Client: The surface my nanobody is to cover, on a Fis family transcriptional regulator from Gammaproteobacteria, spans several strands, nearby helices and a loop.

The target is: MRKTDRKIDNELRLKLTEVCEQALKDITGFQWLTHLVNYEDFPNSLMVVCVFDTNENLKNYLQSDDSQALISLIQAEFKTMDIKLKRLGDHIAYDSEENCNQYHNGNWALRLG

The starting nanobody is: EVQLVESGGGLVQPGGSLRLSCAASGFLLWDIPAIGWVRRAPGKGEELVAYINTQTGGYDYADSVKGRFTISADISKNTAYLQMNSLRVEDTAVYYCAKAEGFSYKLSGHWGQGTLVTVSS

Predicted starting complex, target first:
Amino acid sequence: MRKTDRKIDNELRLKLTEVCEQALKDITGFQWLTHLVNYEDFPNSLMVVCVFDTNENLKNYLQSDDSQALISLIQAEFKTMDIKLKRLGDHIAYDSEENCNQYHNGNWALRLG
Amino acid sequence: EVQLVESGGGLVQPGGSLRLSCAASGFLLWDIPAIGWVRRAPGKGEELVAYINTQTGGYDYADSVKGRFTISADISKNTAYLQMNSLRVEDTAVYYCAKAEGFSYKLSGHWGQGTLVTVSS
């Protein structure tokens, strides 16, 4: 990993930690998030995976009036980093501990691949 | 096993309409970031027609079909749809349902066997 890629990755972790802390306060069922990226195709390859405890809580969030809250929080942080994406919603994925437990026996390293 | 089964293709006159269906099995549409449609016209490469993110409701279309085609999904039936209106001869192609793999929105995963759409007077 190049020095500039490491710098970007460190800043992503810091900024996305701020999103995580706010989401833990505001969003029922939210647990954590992480980013996935191939720095040879940055920023187009950037994905943020947002993880909820259960599929019920995730579905309730996505069907709620507040369903854009995570996207809005992430967009604000990406703006501070001058990260511009055509459609931010295509760079956010949602998952659950329930799914990881059912399909990968709780092994997030395997599930995130 | 993962399967995508397309249906609804056929012969139609220019200006007509068709509705394509894609029945998914071996996985849930809810569990993937994208499902959509790719087409191959005779003697041409692949063209992404449309996709939908079933978790967020996000979507996009090829410029050539915007305003004429509508993608949708019914999670309870595990089925995606492509409503094709105002069809043109240039829309003649084999239409493939395709799904994303992993946490990517690219439709690089499984493809169905395809359904032929022919637009001809």
């Amino acid at each position: 990993m190049r020095k500039t890629d490491r710098k970007i990755d460190n800043e992503l972790r810091l900024k996305l930690t701020e999103v995580c802390e706010q989401a833990l306060k505001d969003i029922t069922g939210f647990q954590w998030l992480t980013h996935l990226v191939n720095y040879e195709d940055f920023p187009n390859s950037l994905m943020v995976v947002c993880v909820f405890d259960t599929n019920e809580n995730l579905k309730n969030y996505l069907q709620s009036d507040d369903s854009q809250a995570l996207i809005s929080l992430i967009q604000a942080e990406f703006k501070t980093m001058d990260i511009k994406l055509k459609r931010l919603g295509d760079h956010i994925a949602y998952d659950s501990e329930e799914n990881c437990n059912q399909y990968h026996n709780g092994n997030w390293a395997l599930r995130l691949g | 096993e993962v399967q995508l089964v397309e249906s609804g293709g056929g012969l139609v006159q220019p200006g007509g309409s068709l509705r394509l269906s894609c029945a998914a099995s071996g996985f849930l549409l809810w569990d993937i970031p994208a499902i959509g449609w790719v087409r191959r016209a005779p003697g041409k490469g692949e063209e992404l027609v449309a996709y939908i993110n079933t978790q967020t409701g996000g979507y996009d279309y090829a410029d050539s079909v915007k305003g004429r085609f509508t993608i949708s999904a019914d999670i309870s039936k595990n089925t995606a749809y492509l409503q094709m209106n105002s069809l043109r001869v240039e829309d003649t192609a084999v239409y493939y349902c395709a799904k994303a793999e992993g946490f990517s929105y690219k439709l690089s995963g499984h493809w169905g066997q395809g359904t032929l759409v022919t637009v001809s007077s």

Consultant: All structures and outcomes here are computed predictions, untested by experiment. Numbering runs sequentially along each chain, without an antibody scheme. Each trial is compared with the parent, the best design so far.

Client: What does Q to F at position 55, in the binder's CDR2, do?

Consultant: It is predicted to weaken binding. An aromatic ring replaces a polar amide, but neither the start nor this variant docks reliably, so contacts cannot explain why.

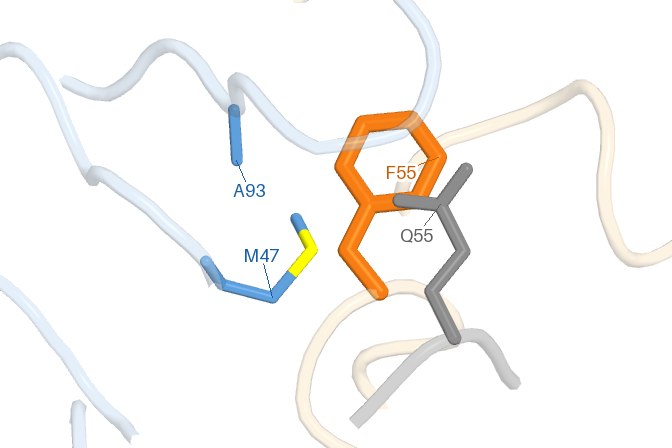
Q to F at position 55 near target M47 and A93, with the parent overlaid on the new pose, the old side chain gray, the new orange and target residues blue. In every panel, a dashed line is a polar contact in that particular model; the text follows the consensus of the predictions, so the two can differ.

Client: And Q to Y at position 55?

Consultant: Predicted binding is reduced. With a hydroxyl on the ring, the binder's placement is still uncertain.

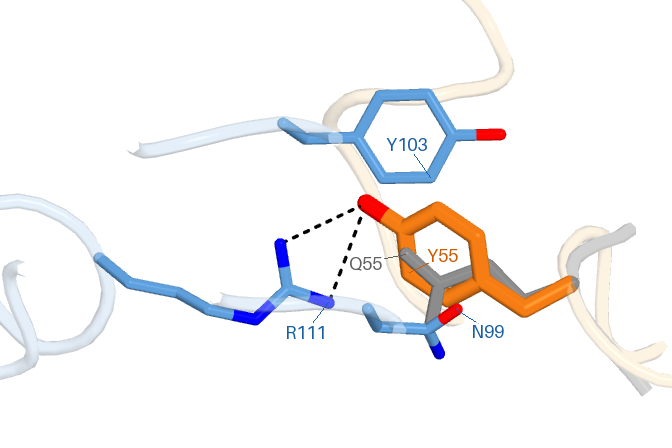
Q to Y at position 55, parent overlaid, near target N99, Y103 and R111.

Client: What about Q to D at position 55?

Consultant: This too is predicted to bind worse. A short, acidic side chain leaves the docking unresolved, and Q55 stays.

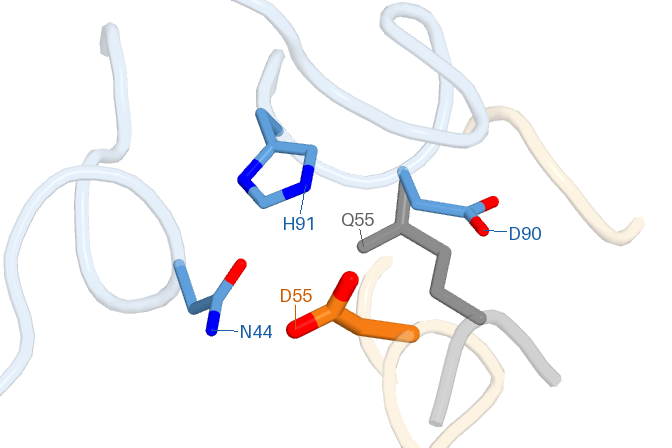
Q to D at position 55, parent overlaid, near target N44, D90 and H91.

Client: Suppose Y to T at position 59, A to L at position 100 and Y to G at position 105 come together?

Consultant: They are predicted to impair binding. CDR2 and CDR3 each lose a ring, and CDR3 gains a leucine. There is no dependable pose, and no single mutation can be blamed.

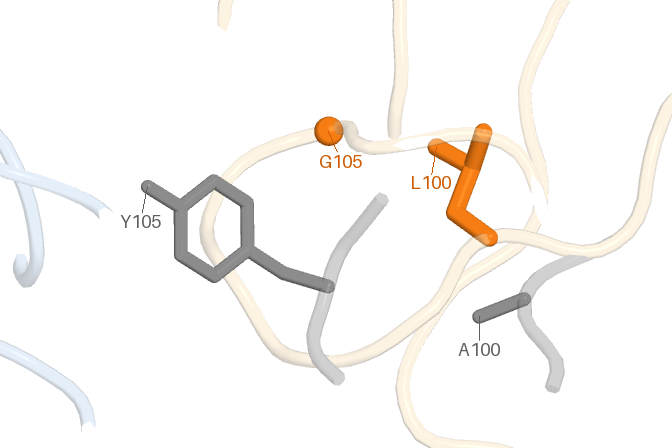
Y to G at position 105 and A to L at position 100, parent overlaid.

Client: How does Y to D at position 59 fare?

Consultant: Predicted binding is reduced. A carboxylate replaces the CDR2 ring, but the complex is too uncertain to interpret.

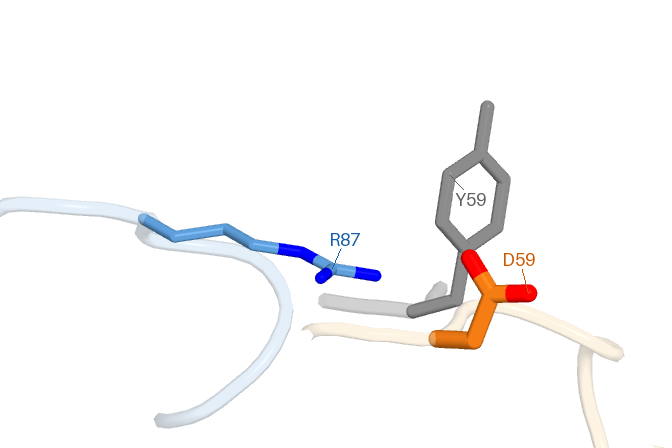
Y to D at position 59, near target R87.

Client: And F to Y at position 103, in CDR3?

Consultant: It is predicted to improve binding and is carried forward. The binder now has a defined pose, with its Y103 lying against target L36, V49, A93, D95 and L112 and hydrogen bonding to D95. The ring suits this largely nonpolar patch, and the added hydroxyl probably fixes its position.

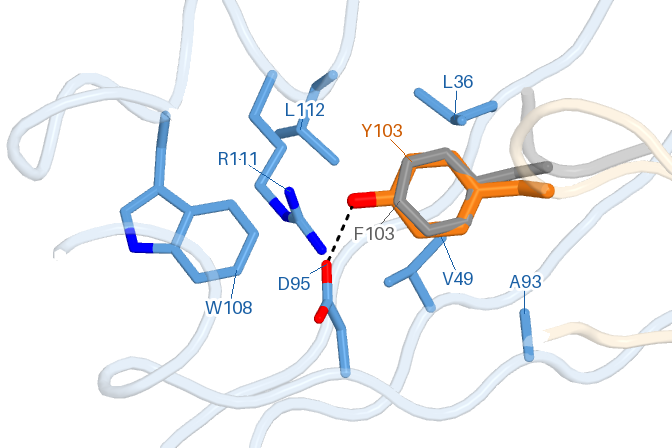
F to Y at position 103, among target L36, V49, A93, D95 and L112.

Client: What happens with Y to W at position 103?

Consultant: The variant is predicted to bind far worse, and the defined pose is lost. Tryptophan is aromatic but bulkier, and presumably cannot reproduce the hydroxyl's bond to target D95.

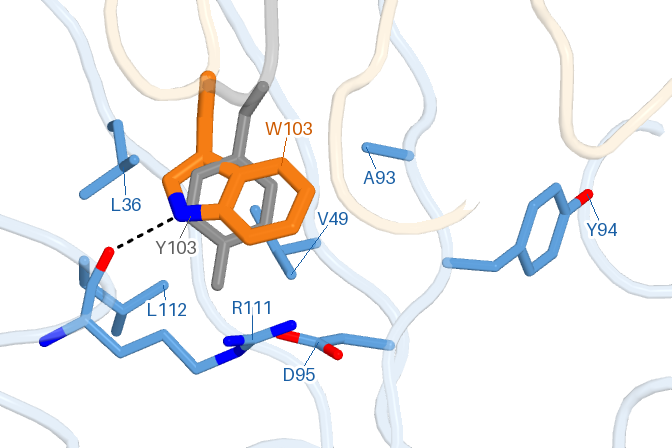
Y to W at position 103, near target L36, V49 and D95.

Client: What about P to N at position 33, in CDR1?

Consultant: The modelled interface improves, making this the parent. Proline has no consistent contact, whereas asparagine grazes target M47 and A93. Yet binder N53 and Q55 lose hydrogen bonds to the backbone of target G89 and Y94, respectively, and Q55 stops resting on Y94. The contacts do not explain the gain.

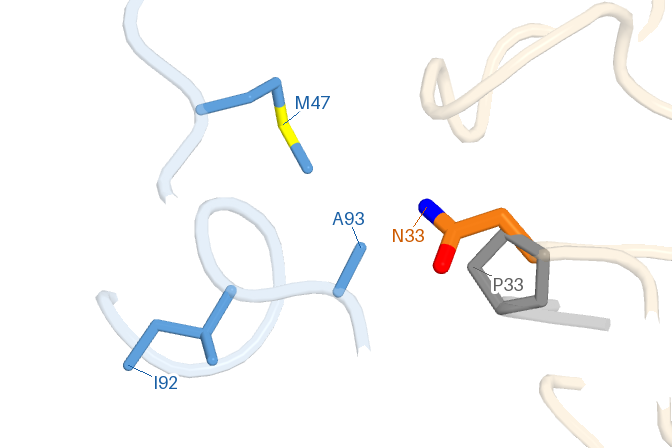
P to N at position 33, near target M47, I92 and A93.

Client: And Y to R at position 103?

Consultant: Predicted binding is sharply reduced, with no reliable placement. Arginine could in principle pair with target D95, but its flexible, charged side chain probably suits the nonpolar surroundings poorly.

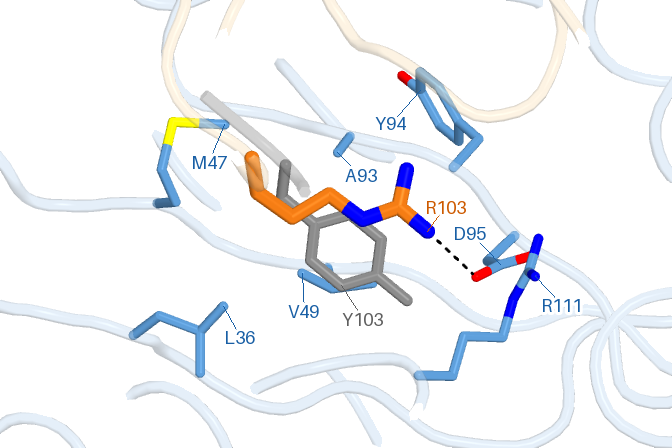
Y to R at position 103, near target L36, V49 and D95.

Client: How about W to F at position 30, G to S at position 58 and Y to P at position 105?

Consultant: Together they are predicted to strengthen binding greatly, and all are kept. In CDR1, W30 lies against target N55, L58 and K59, while F30 meets K59 and L62. In CDR2, G58 only brushes target R87, while S58 rests on G89 and hydrogen bonds to D90. Either residue at binder position 105 contacts target D90.

Elsewhere, binder Y51 and T56 gain hydrogen bonds to target R87 and the G89 backbone, respectively, and binder Q55 returns to target Y94. This trial alone cannot divide the credit.

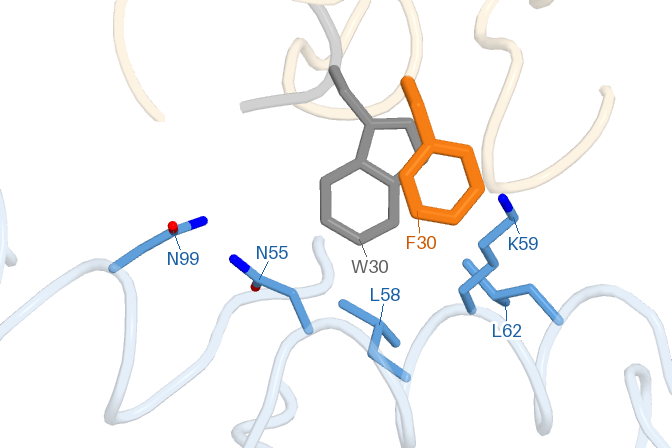
W to F at position 30, near target N55, L58, K59 and L62.

Client: What does F to W at position 30 do alone?

Consultant: Predicted binding is essentially unchanged, so F30 stays. The larger ring keeps target K59 and trades L62 for N55 and L58. This helical surface apparently accepts either aromatic, suggesting that the preceding gain comes from the other mutations.

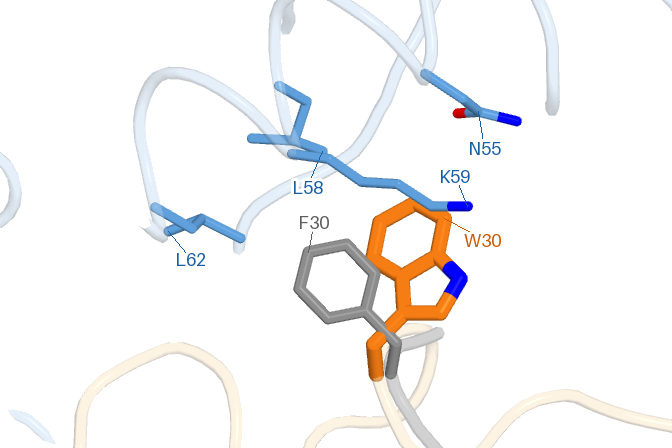
F to W at position 30, near target N55, L58, K59 and L62.

Client: And P to Y at position 105?

Consultant: The modelled interface deteriorates, so proline does contribute. Both residues lie against target D90, leaving the cause unclear; proline may hold CDR3 in a favorable shape.

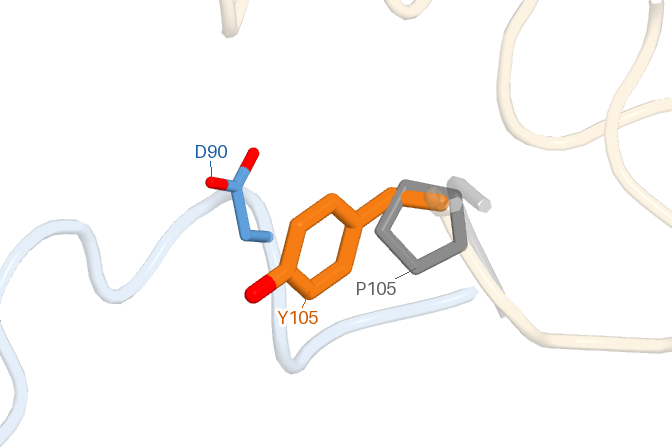
P to Y at position 105, beside target D90.

Client: What of T to S at position 56, S to N at position 58 and Y to E at position 103?

Consultant: That combination is predicted to bind far worse and has no trustworthy pose. In the parent, these positions hydrogen bond to the target's G89 backbone, D90 and D95, respectively. Glutamate might be repelled by D95, but its effect is not isolated.

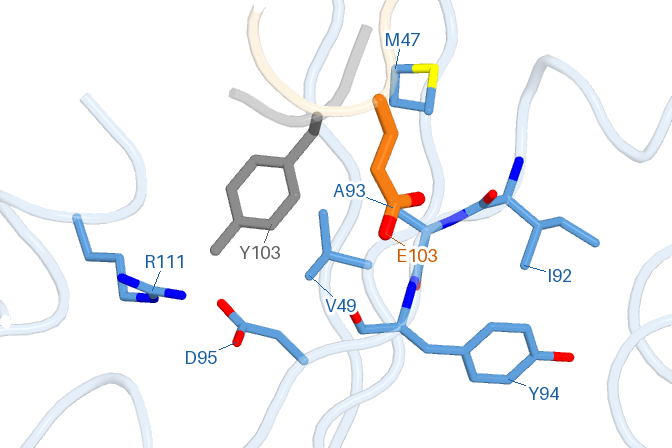
Y to E at position 103, overlaid on the parent's pose, near target V49, A93 and D95.

Client: And Y to L at position 103?

Consultant: It is predicted to impair binding severely. Leucine keeps only target V49, losing the wider packing and the bond to D95. Hydrophobicity alone seems insufficient here.

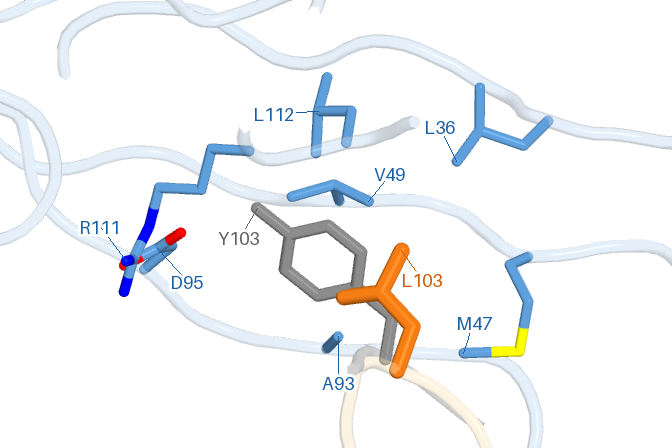
Y to L at position 103, near target L36, V49 and D95.

Client: How does S to Y at position 58 fare?

Consultant: Predicted binding is reduced. Tyrosine still meets target G89 but loses the hydrogen bond to D90. Binder Q55 and T56 come away from target Y94 and G89, although the backbone of binder Y59 gains a bond to target R87. The ring may be too bulky for CDR2 to sit closely.

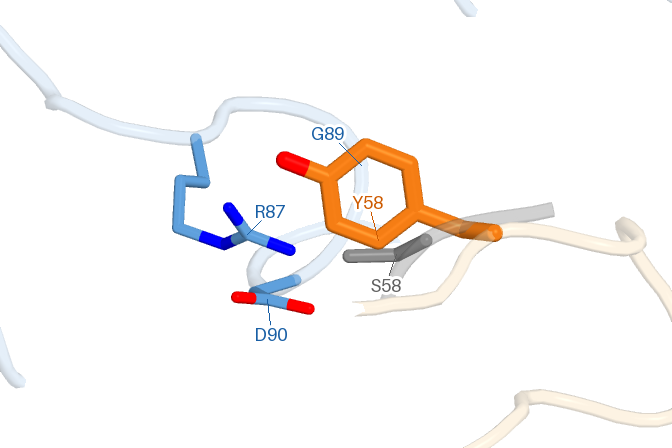
S to Y at position 58, near target R87, G89 and D90.

Client: What about P to K at position 105?

Consultant: It is predicted to weaken binding. Lysine keeps the contact with target D90 and even adds a salt bridge to it. Proline's rigidity may be worth more than that charge pair.

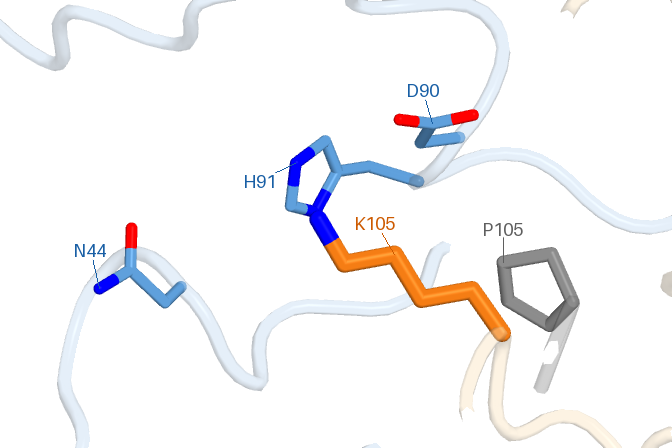
P to K at position 105, near target N44, D90 and H91.

Client: And S to N at position 58 alone?

Consultant: The modelled interface deteriorates. Asparagine only skims target G89 and makes no bond to D90. Binder Y51 and T56 lose their bonds to target R87 and G89, and binder Q55 leaves target Y94, while the binder's Y59 backbone gains a bond to target R87. Serine's small size probably matters alongside its polarity.

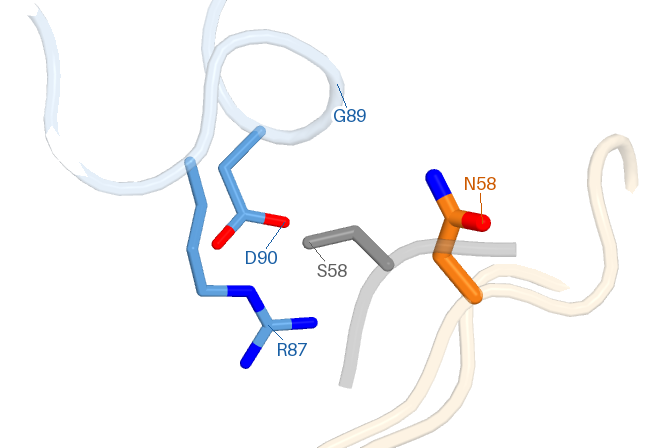
S to N at position 58, near target R87, G89 and D90.

Client: Suppose S to N at position 58 joins Y to F at position 103 and P to G at position 105?

Consultant: Predicted binding is greatly reduced, and the docking becomes uncertain. The hydroxyls that bond to target D90 and D95 are gone, and glycine may loosen CDR3, though their shares cannot be separated.

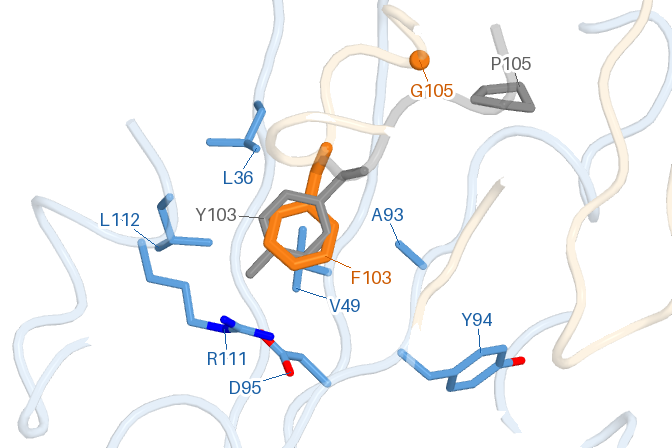
Y to F at position 103 and P to G at position 105, with target L36, V49 and D95.

Client: What about N to S at position 33, A to Y at position 34 and G to P at position 102?

Consultant: This variant is predicted to bind much worse. Binder S33 grazes target A93 as N33 does, and binder Y34 hydrogen bonds to target D90 where alanine has no lasting contact. Neither residue at position 102 steadily touches the target.

Target R87 swaps its bond with binder Y51 for bonds with S58 and the Y59 backbone. Binder Q55 leaves target L62, and binder T56 loses its bond to target G89. This rearrangement of CDR2 may be costly, but the responsible mutation is unknown.

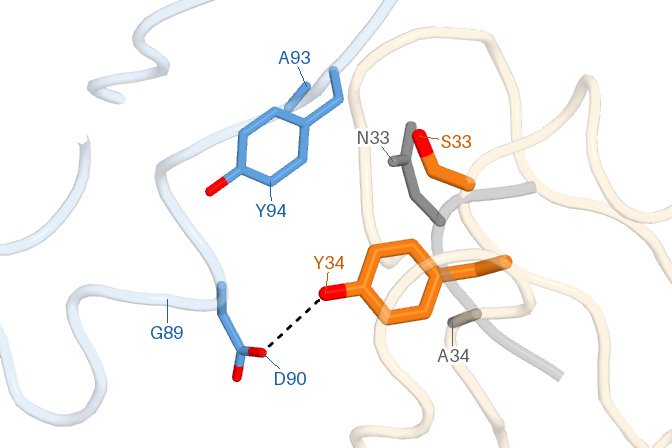
A to Y at position 34 and N to S at position 33, near target D90 and A93.

Client: Which design comes out best overall?

Consultant: The best is: EVQLVESGGGLVQPGGSLRLSCAASGFLLFDINAIGWVRRAPGKGEELVAYINTQTGSYDYADSVKGRFTISADISKNTAYLQMNSLRVEDTAVYYCAKAEGYSPKLSGHWGQGTLVTVSS

It carries F30, N33, S58, Y103 and P105 and is predicted to bind far better than the start, with moderate confidence in the modelled interface.

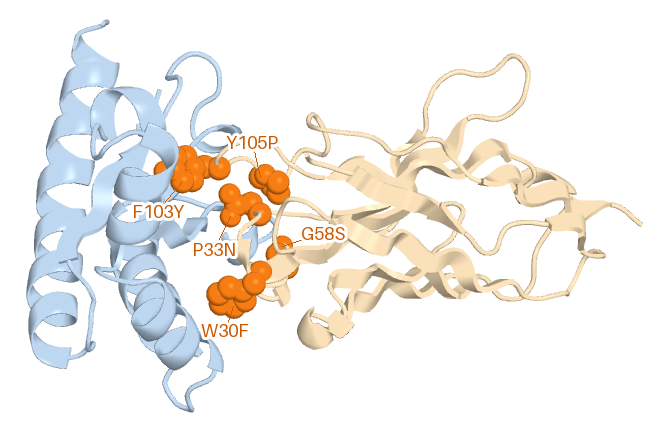
The final complex, with the target pale blue, the binder pale orange and side chains differing from the start as orange spheres.

Client: So what does this target want from a binder?

Consultant: Above all, the predictions favor tyrosine at binder position 103, with its ring on target L36, V49, A93 and L112 and a hydrogen bond to D95. They also favor a small hydrogen bonding serine at 58 and proline at 105, both against target D90, asparagine over proline at 33, and either F or W at 30 against target K59.

In CDR2, Y51 bonds to target R87 and D90, binder D60 forms a salt bridge with target R87, and binder Q55 and T56 together cover target L62, G89 and Y94. The predictions argue against replacing binder Y103, enlarging S58, or giving up P105, even for a salt bridge.